# A nanobody against a high-potential iron-sulfur protein

How do you cover an oily patch of protein when positive charges sit right beside it? At this site, on a high-potential iron-sulfur protein from Caballeronia mineralivorans, a leucine-rich helix and neighbouring loops mix hydrocarbon with arginine and lysine. Our binder, a nanobody, has to accommodate both.

Here is the target: MKPSRRHFILRTASLISACVPGANAFAETGSVSESDLTARLLSYRIDATSVDKAEHPKYVSGQVCANCRHYKGLAADRSGPCAIFLGEFVSANGWCSVYGKIER

And here is the starting nanobody: EVQLVESGGGVVQPGGSLRLSCAASGSISAEIISAWYRQAPGKQRELVALIVGIRNSASADSVKGRFTISRVNAKDTVYLQMNSLRPEDTALYYCYMLDYGQPDPPAYWGQGTLVTVSS

This is the structural model for those sequences.
């Protein structure tokens, strides 16, 4: 009889893939540096007012991490976790090139 | 549900090359960050290379000039071309994708593919 257990192997592999703890549950909370690889590629700045508008036409004054849909910090915090940076802390007054306005 | 399957790992001599592939099963958006991470035994997982969308990419300084990430637009596939491999590149290599087009962006990890560089 041909074994029809191929879907069990895929399901087991799926479960292992779905349970990648380092990204979500156990990520160490560090602060993002502007020199980090992801930060450099996304043009992350600790201070949004230092963003080069010629290089980033989408940037509009007033855009900051604190009002970004990926930011998970509290309103009064100076920094908070950002989903783009795997839960590492970004400056509440910062900005990066994948900024997204909070939708109401 | 999206699942990531890595392939292309193996054993290679120093100076050799490998090309890792990461195929996504399921639908992913054009607004995605894709990356390769690696973890050597006893070390922390480290970012190796990332690509935002299709063409905006960079590699970590430790592999710069040797490893190149790329994405094929017609496929939900991300590659890592690894050249001039060294024994210190031996690690389990993980594919990562983040769909930042979503307000609570889903993140996906592969199970990893082993790369061993040894004589």
């Amino acid at each position: 009889m041909k074994p029809s257990r191929r879907h069990f192997i895929l399901r087991t592999a799926s479960l292992i893939s779905a349970c990648v703890p380092g990204a979500n549950a156990f990520a160490e909370t560090g602060s993002v540096s502007e020199s980090d690889l992801t930060a450099r590629l996304l043009s992350y700045r600790i201070d949004a007012t230092s963003v080069d508008k010629a290089e980033h036409p989408k940037y509009v004054s007033g855009q900051v991490c604190a009002n970004c849909r990926h930011y998970k910090g509290l309103a009064a915090d100076r920094s908070g976790p950002c989903a783009i940076f795997l839960g590492e802390f970004v400056s509440a007054n910062g900005w990066c090139s994948v900024y997204g306005k909070i939708e109401r | 549900e999206v699942q990531l399957v890595e392939s292309g790992g193996g054993v290679v001599q120093p100076g050799g090359s490998l090309r890792l592939s990461c195929a996504a099963s399921g639908s992913i958006s054009a607004e995605i960050i894709s990356a390769w991470y690696r973890q050597a035994p006893g070390k922390q997982r480290e970012l190796v290379a990332l690509i935002v969308g299709i063409r905006n990419s960079a590699s970590a300084d430790s592999v710069k000039g040797r490893f190149t990430i790329s994405r094929v637009n017609a496929k939900d596939t991300v590659y890592l071309q690894m050249n001039s491999l060294r024994p210190e590149d031996t690690a389990l290599y993980y594919c990562y994708m983040l769909d930042y087009g979503q307000p609570d962006p889903p993140a996906y990890w592969g199970q990893g593919t082993l790369v061993t560089v040894s004589s």

Numbering runs sequentially along each chain, with no antibody scheme. The structures and binding effects are plausible, but they are computed predictions, not measurements. Each design edits the best binder so far, which I call the incumbent.

## CDR2 and the target's helix

We begin with proline in place of Ile51 and phenylalanine in place of Ser57. Both original residues only graze the target's Leu41. The bottom line is far poorer predicted binding, so the starting nanobody stays. No reliable pose emerges, leaving no contacts to interpret. Proline may distort the backbone, but we cannot separate its effect from phenylalanine's.

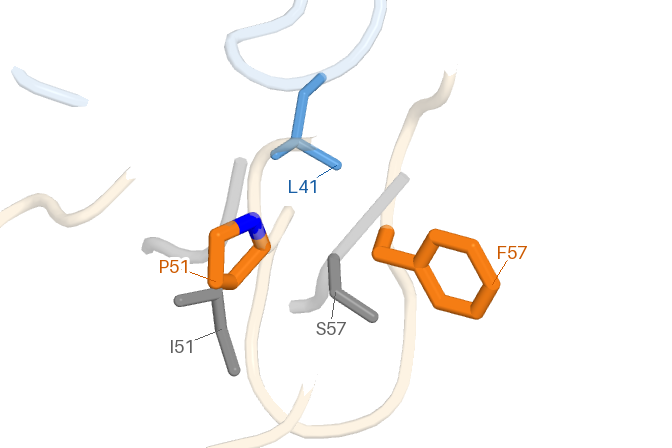
Proline in place of Ile51 and phenylalanine in place of Ser57, laid onto the earlier pose near target Leu41, with old side chains gray, new ones orange and target residues blue. The close-ups each come from a single predicted structure, whose polar contacts are dashed; the discussion ignores those that don't recur across predictions.

Now take leucine in place of Val52 and glutamate in place of Ala58. The valine rests on target Leu41 and Leu42, while the alanine hardly reaches Leu37 and Leu41. This variant is predicted to bind better, and it becomes the incumbent. Leu52 extends to target Val98, and Glu58 lies against target Leu37, Arg40 and Leu41, forming a salt bridge with the arginine. Extra packing and charge pairing plausibly outweigh the costs: the binder's Tyr37 and Asn56 lose contacts, and its Lys64 comes near the like-charged Arg40.

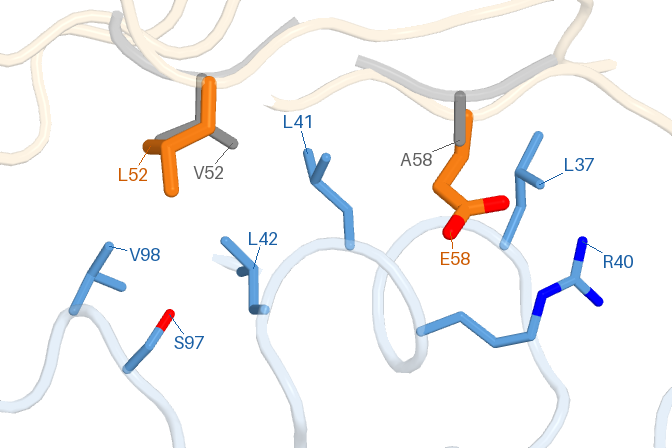
Leucine in place of Val52 and glutamate in place of Ala58, with target Leu37, Arg40, Leu41, Leu42, Ser97 and Val98.

Next comes asparagine in place of Glu58, with tryptophan in place of Asp104. Each acid has a salt bridge, to target Arg40 and Lys72 respectively. When these edits enter the incumbent, predicted binding weakens. Asn58 keeps the helix leucines but lets go of Arg40, and Trp104 merely leans on Lys72. Losing the charge pairs is the likely cause, though their shares are unknown.

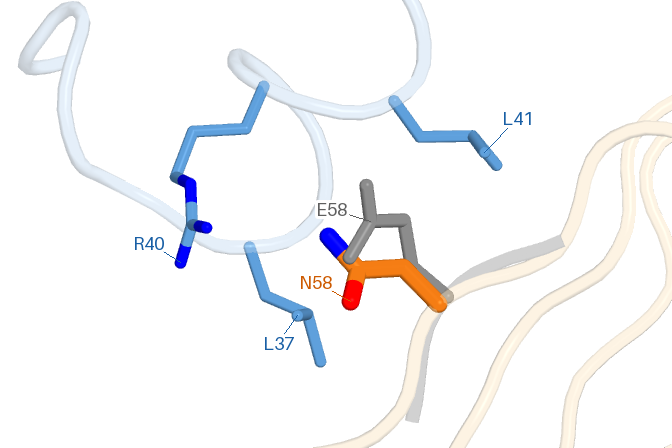
Asparagine in place of Glu58, with target Leu37, Arg40 and Leu41.

## Side chains and backbones in CDR2 and CDR3

Consider tryptophan in place of Asp104 again, now with valine in place of Tyr100. The aspartate pairs with target Lys72. The tyrosine covers target Ile84 and Val98, and its backbone hydrogen-bonds to His70. In terms of predicted binding, this is a step backward. Val100 keeps the hydrogen bond and Ile84 but falls short of Val98, and the binder's Leu52 slips off target Leu42. Thinner packing may contribute, although the salt bridge to Lys72 is gone here too.

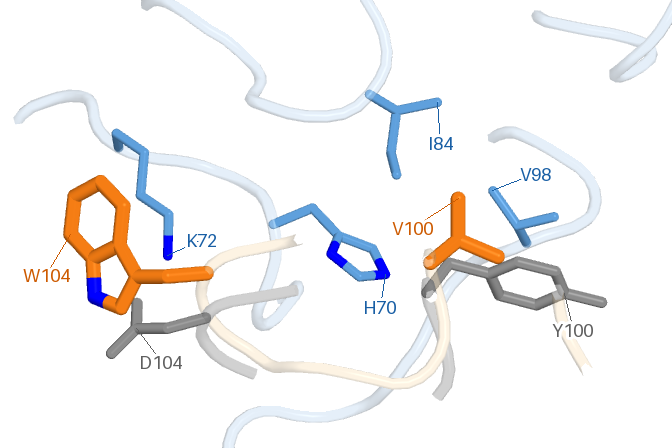
Valine in place of Tyr100 and tryptophan in place of Asp104, with target His70, Lys72, Ile84 and Val98.

Our next design has lysine in place of Asn56 and tyrosine in place of Gln102. The asparagine brushes target Leu41, and the glutamine brushes Arg69 and His70. As for this pair, it is predicted to bind more tightly, and we carry both edits forward. Lys56 lies along target Leu41 and hydrogen-bonds to Ser43 and the backbone of Arg40 and Leu41. That suits a helix end, where exposed carbonyls welcome a positive donor. Tyr102 adds a backbone hydrogen bond to target His70, so either edit may help, even as the binder's Leu52 leaves target Val98.

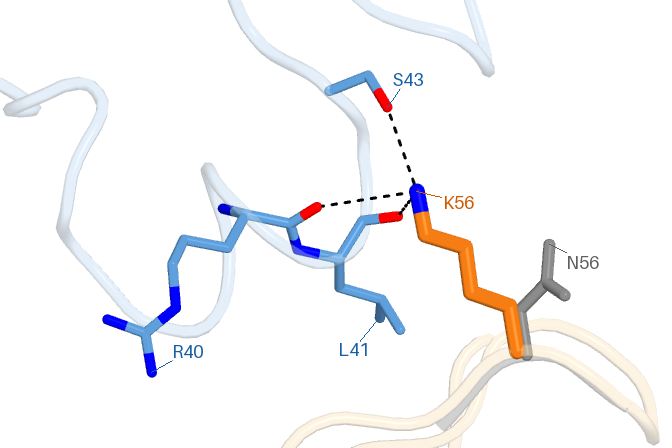
Lysine in place of Asn56, with target Arg40, Leu41 and Ser43.

What about leucine in place of Ile51 and alanine in place of Gly101? The isoleucine skims target Leu41, and the glycine's backbone hydrogen-bonds to target Arg69. Against the target, this form is expected to perform on a par with the incumbent, which stays. The contacts are unchanged, presumably because position 51 is peripheral and alanine offers the same backbone groups as glycine.

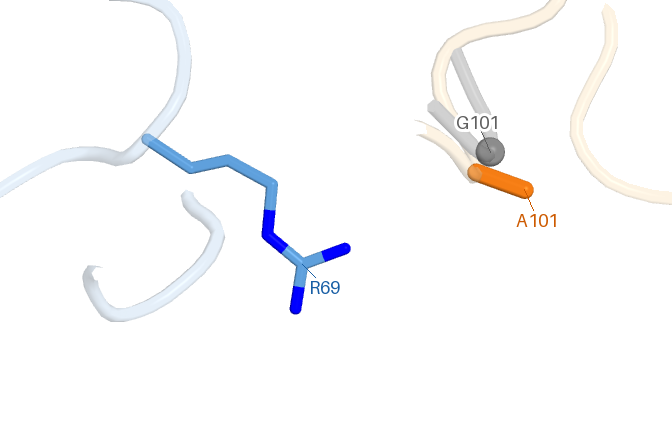
Alanine in place of Gly101, with target Arg69.

## CDR3 and the target's hydrophobic loop

Here we put leucine in place of Tyr96 and valine in place of Pro105. The tyrosine sits on target Leu86, the proline on Ala83. The bottom line is improved predicted binding, and this is our new incumbent. Val105 spans target His70, Ala83 and Ile84, while Leu96 makes only slight contact with Leu86. Nearby, the binder's Leu98 moves from target Ile84 to Leu86, and its Ile33 settles onto Ile84. The benefit seems to come from repacking the whole patch.

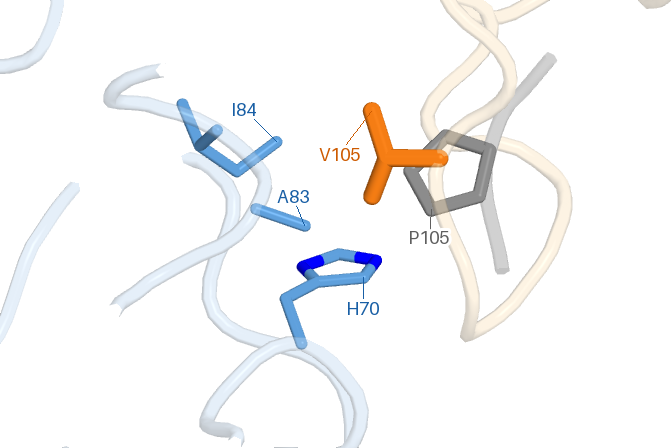
Valine in place of Pro105, with target His70, Ala83 and Ile84.

Then comes arginine in place of Leu98, with leucine in place of Pro103. Leu98 touches target Leu86; the proline rests on target Arg69 and hydrogen-bonds through its backbone to Lys72. This variant is predicted to bind worse. Yet Arg98 gains hydrogen bonds to the backbone of target Ala83 and Ile84, and Leu103 adds a backbone bond to His70. Those may not repay the cost of putting a charge into an oily patch, where the binder's Ile33 also loses target Ile84.

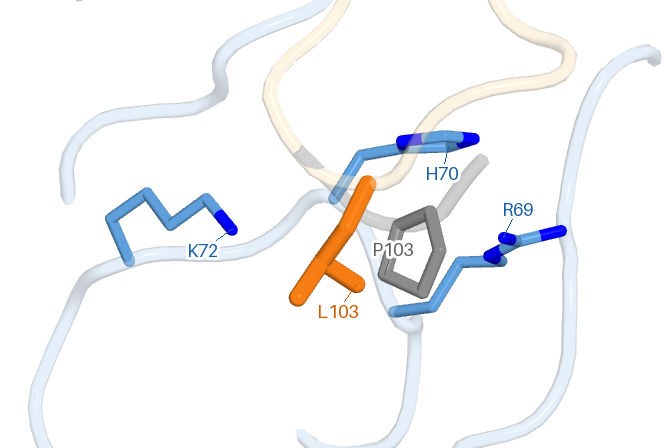
Leucine in place of Pro103, with target Arg69, His70 and Lys72.

## Around the target's Leu41

Take arginine in place of Leu50 and valine in place of Leu52. The first leucine covers target Thr38 and Leu41, the second Leu41 and Leu42. When these edits are introduced, predicted binding falls sharply. Both new residues keep those contacts, and Arg50 even hydrogen-bonds to Thr38. But the binder's Lys56 loses its bonds to target Arg40 and Ser43, and Glu58 stops packing against Arg40. Since the starting nanobody already accommodates valine at 52, I suspect the bulky, charged arginine more, though neither edit is isolated.

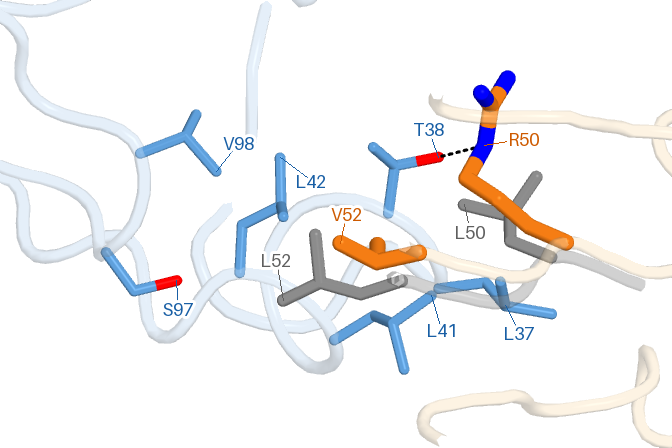
Arginine in place of Leu50 and valine in place of Leu52, with target Leu37, Thr38, Leu41, Leu42, Ser97 and Val98.

Now we try aspartate in place of Lys56 and tyrosine in place of Leu96. The lysine bonds to the end of the target's helix, while the leucine only grazes target Leu86. In terms of predicted binding, this is a large step backward. Asp56, short and unable to donate to carbonyls, loses those hydrogen bonds. Tyr96 regains Leu86, but the binder's Leu98 shifts back to target Ile84 and its Ile33 loses that contact. Both regions plausibly suffer.

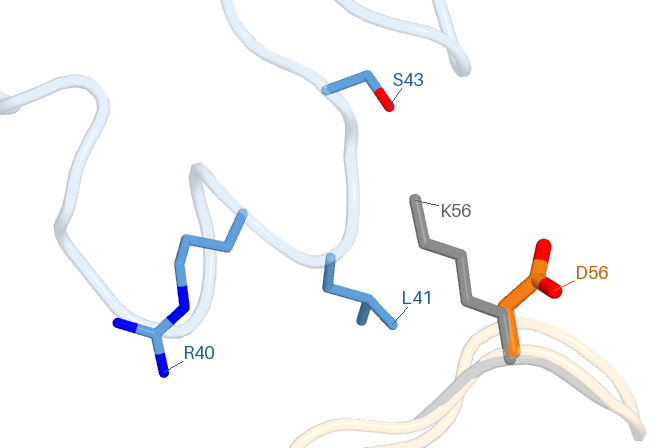
Aspartate in place of Lys56, with target Arg40, Leu41 and Ser43.

The next design has glutamate in place of both Leu52 and Tyr102. The leucine contacts target Leu41 and Leu42; the tyrosine by now only skirts Arg69 and His70. As for these edits, looser binding is predicted. Glu52 keeps both leucines and reaches target Val98, but a carboxylate there probably gives up water for little return. Glu102 makes no salt bridge with target Arg69, and the binder's Pro103 loses its hold on Arg69 and Lys72.

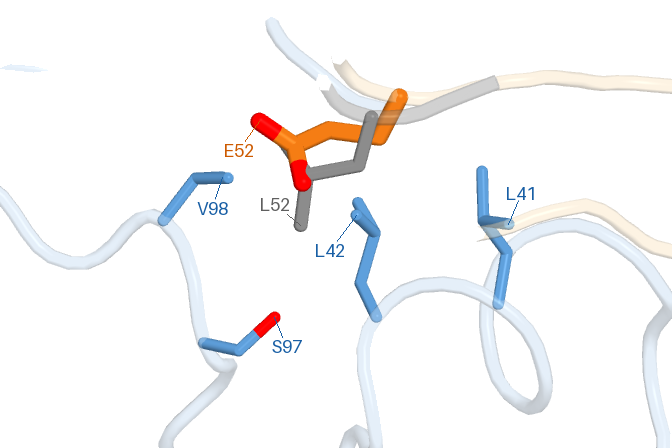
Glutamate in place of Leu52, with target Leu41, Leu42, Ser97 and Val98.

Consider threonine in place of Ile51 and glutamate in place of Ser59. The isoleucine lies at the fringe of target Leu41, the serine at the fringe of Leu37 and Arg40. This form is expected to perform on a par with the incumbent, which we keep. Both new side chains remain marginal. A salt bridge appears between the binder's Asp61 and target Arg40, without evident benefit.

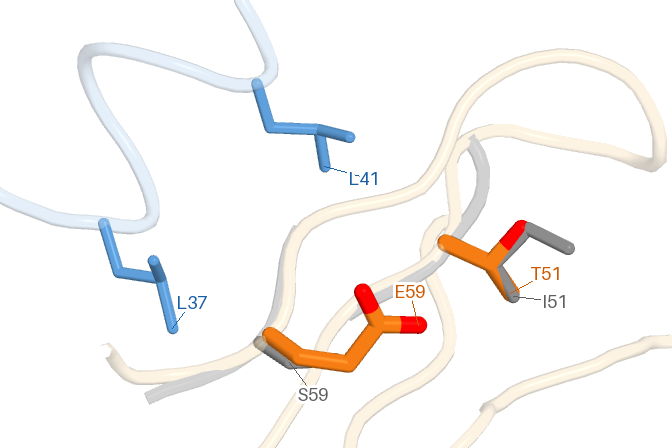
Glutamate in place of Ser59 and threonine in place of Ile51, with target Leu37 and Leu41.

We follow with arginine in place of Ser59 and methionine in place of Leu96. The serine hardly meets target Leu37 and Arg40, and the leucine hardly meets Leu86. The bottom line is that predicted binding is essentially unaffected, and the incumbent stands. The replacements are equally distant. Position 59 apparently accepts either charge because it is so little involved.

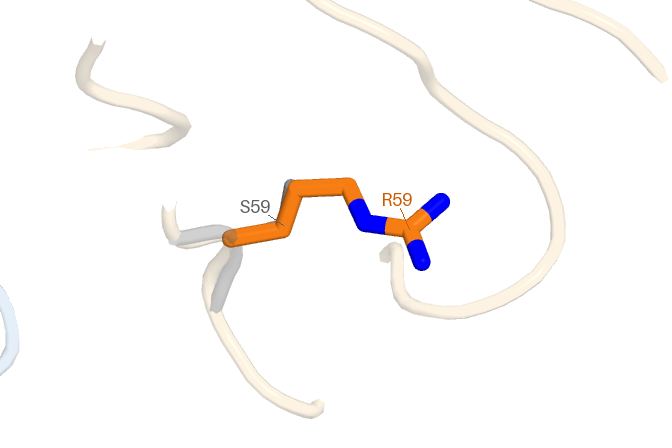
Arginine in place of Ser59, with the old binder laid onto the new pose and no target residue close enough to draw.

## CDR3 along the target's His70

Here is tyrosine in place of Leu96, with histidine in place of Val105. The leucine skims target Leu86, and the valine covers His70, Ala83 and Ile84. This variant is expected to bind worse. His105 hydrogen-bonds to His70 but misses Ile84, and Tyr96 stays marginal. The binder's Ile33 and Leu98 lose target Ile84 and Leu86, and Gly101 loses its bond to Arg69. New salt bridges, from the binder's Glu31 and Asp61 to target Arg69 and Arg40, apparently cannot compensate.

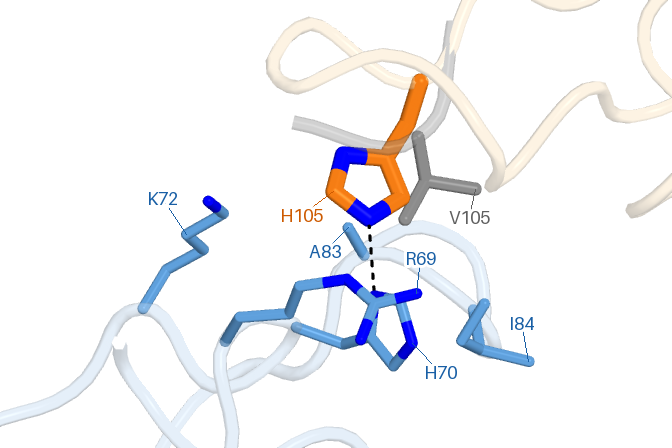
Histidine in place of Val105, with target Arg69, His70, Lys72, Ala83 and Ile84.

Next, threonine goes in place of Tyr100 and proline in place of Tyr102. Tyr100 lies against target His70, Ile84 and Val98, with a backbone bond to His70; Tyr102 brushes Arg69 and His70. When these edits enter the incumbent, predicted binding weakens. Thr100 retains only Ile84, which the binder's Ile33 loses, and Pro102 remains peripheral. As with valine, a short side chain at 100 may leave too much uncovered, though proline could also constrain the loop.

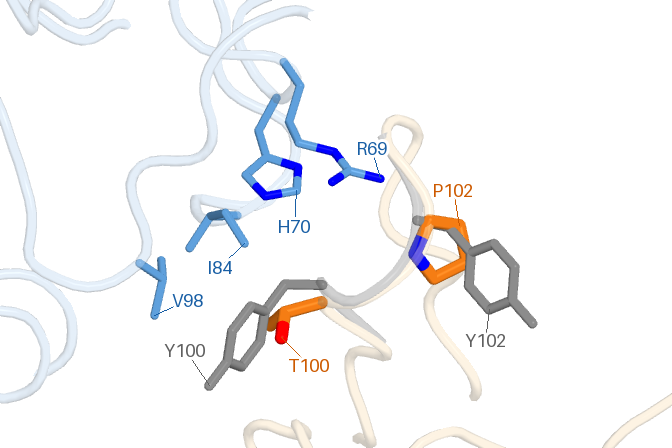
Threonine in place of Tyr100 and proline in place of Tyr102, with target Arg69, His70, Ile84 and Val98.

Now take histidine in place of Tyr100 and alanine in place of Pro103. The tyrosine holds the contacts just described, and the proline engages target Arg69 and Lys72. In terms of predicted binding, this is neither a gain nor a loss, so the incumbent remains. His100 still covers target Ile84 and Val98, while its backbone bond moves to Arg69. Ala103 preserves the proline's contacts and adds a backbone bond to target His70. A smaller ring at 100 seems sufficient here.

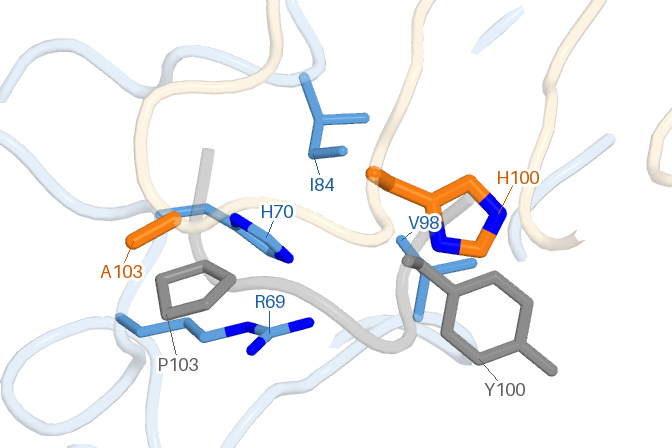
Histidine in place of Tyr100 and alanine in place of Pro103, with target Arg69, His70, Ile84 and Val98.

## What this target wants

The best design overall carries Leu52, Lys56, Glu58, Leu96, Tyr102 and Val105. It has a confidently modelled interface and is predicted to bind far better than the starting nanobody.

Its sequence is: EVQLVESGGGVVQPGGSLRLSCAASGSISAEIISAWYRQAPGKQRELVALILGIRKSESADSVKGRFTISRVNAKDTVYLQMNSLRPEDTALYYCLMLDYGYPDVPAYWGQGTLVTVSS

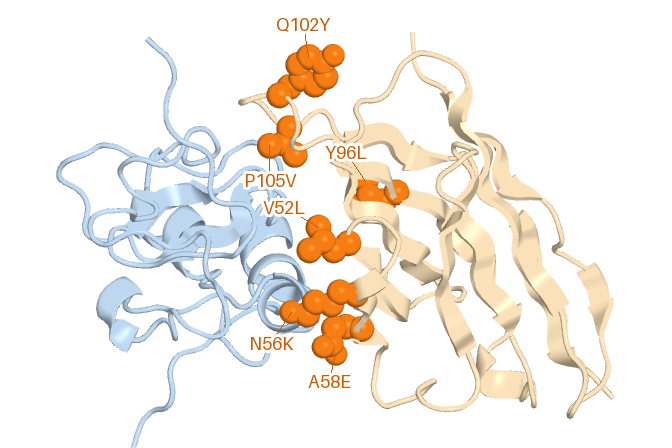
The whole final complex, with the target pale blue, the binder pale orange and side chains that differ from the start as orange spheres.

Because edits come in pairs, these preferences are inferences. On the target's helix, the predictions favor leucines at binder positions 47, 50 and 52, an acid at 58 to meet target Arg40, and a long, positive donor at 56 for the helix end.

On the target's loops, they favor hydrophobic side chains at binder positions 33, 98 and 105 to cover target Ala83, Ile84 and Leu86, with leucine or methionine at 96. A ring at binder position 100 reaches target Val98, and the neighbouring backbone bonds to target Arg69, His70 and Lys72. Binder position 59 is permissive, as is 51 apart from the doubt over proline.

The predictions argue against charges at binder positions 50, 52 and 98, aspartate at 56, short side chains at 100 and tryptophan at 104. Here an extra hydrogen bond or salt bridge does not appear to make up for disturbed hydrophobic packing.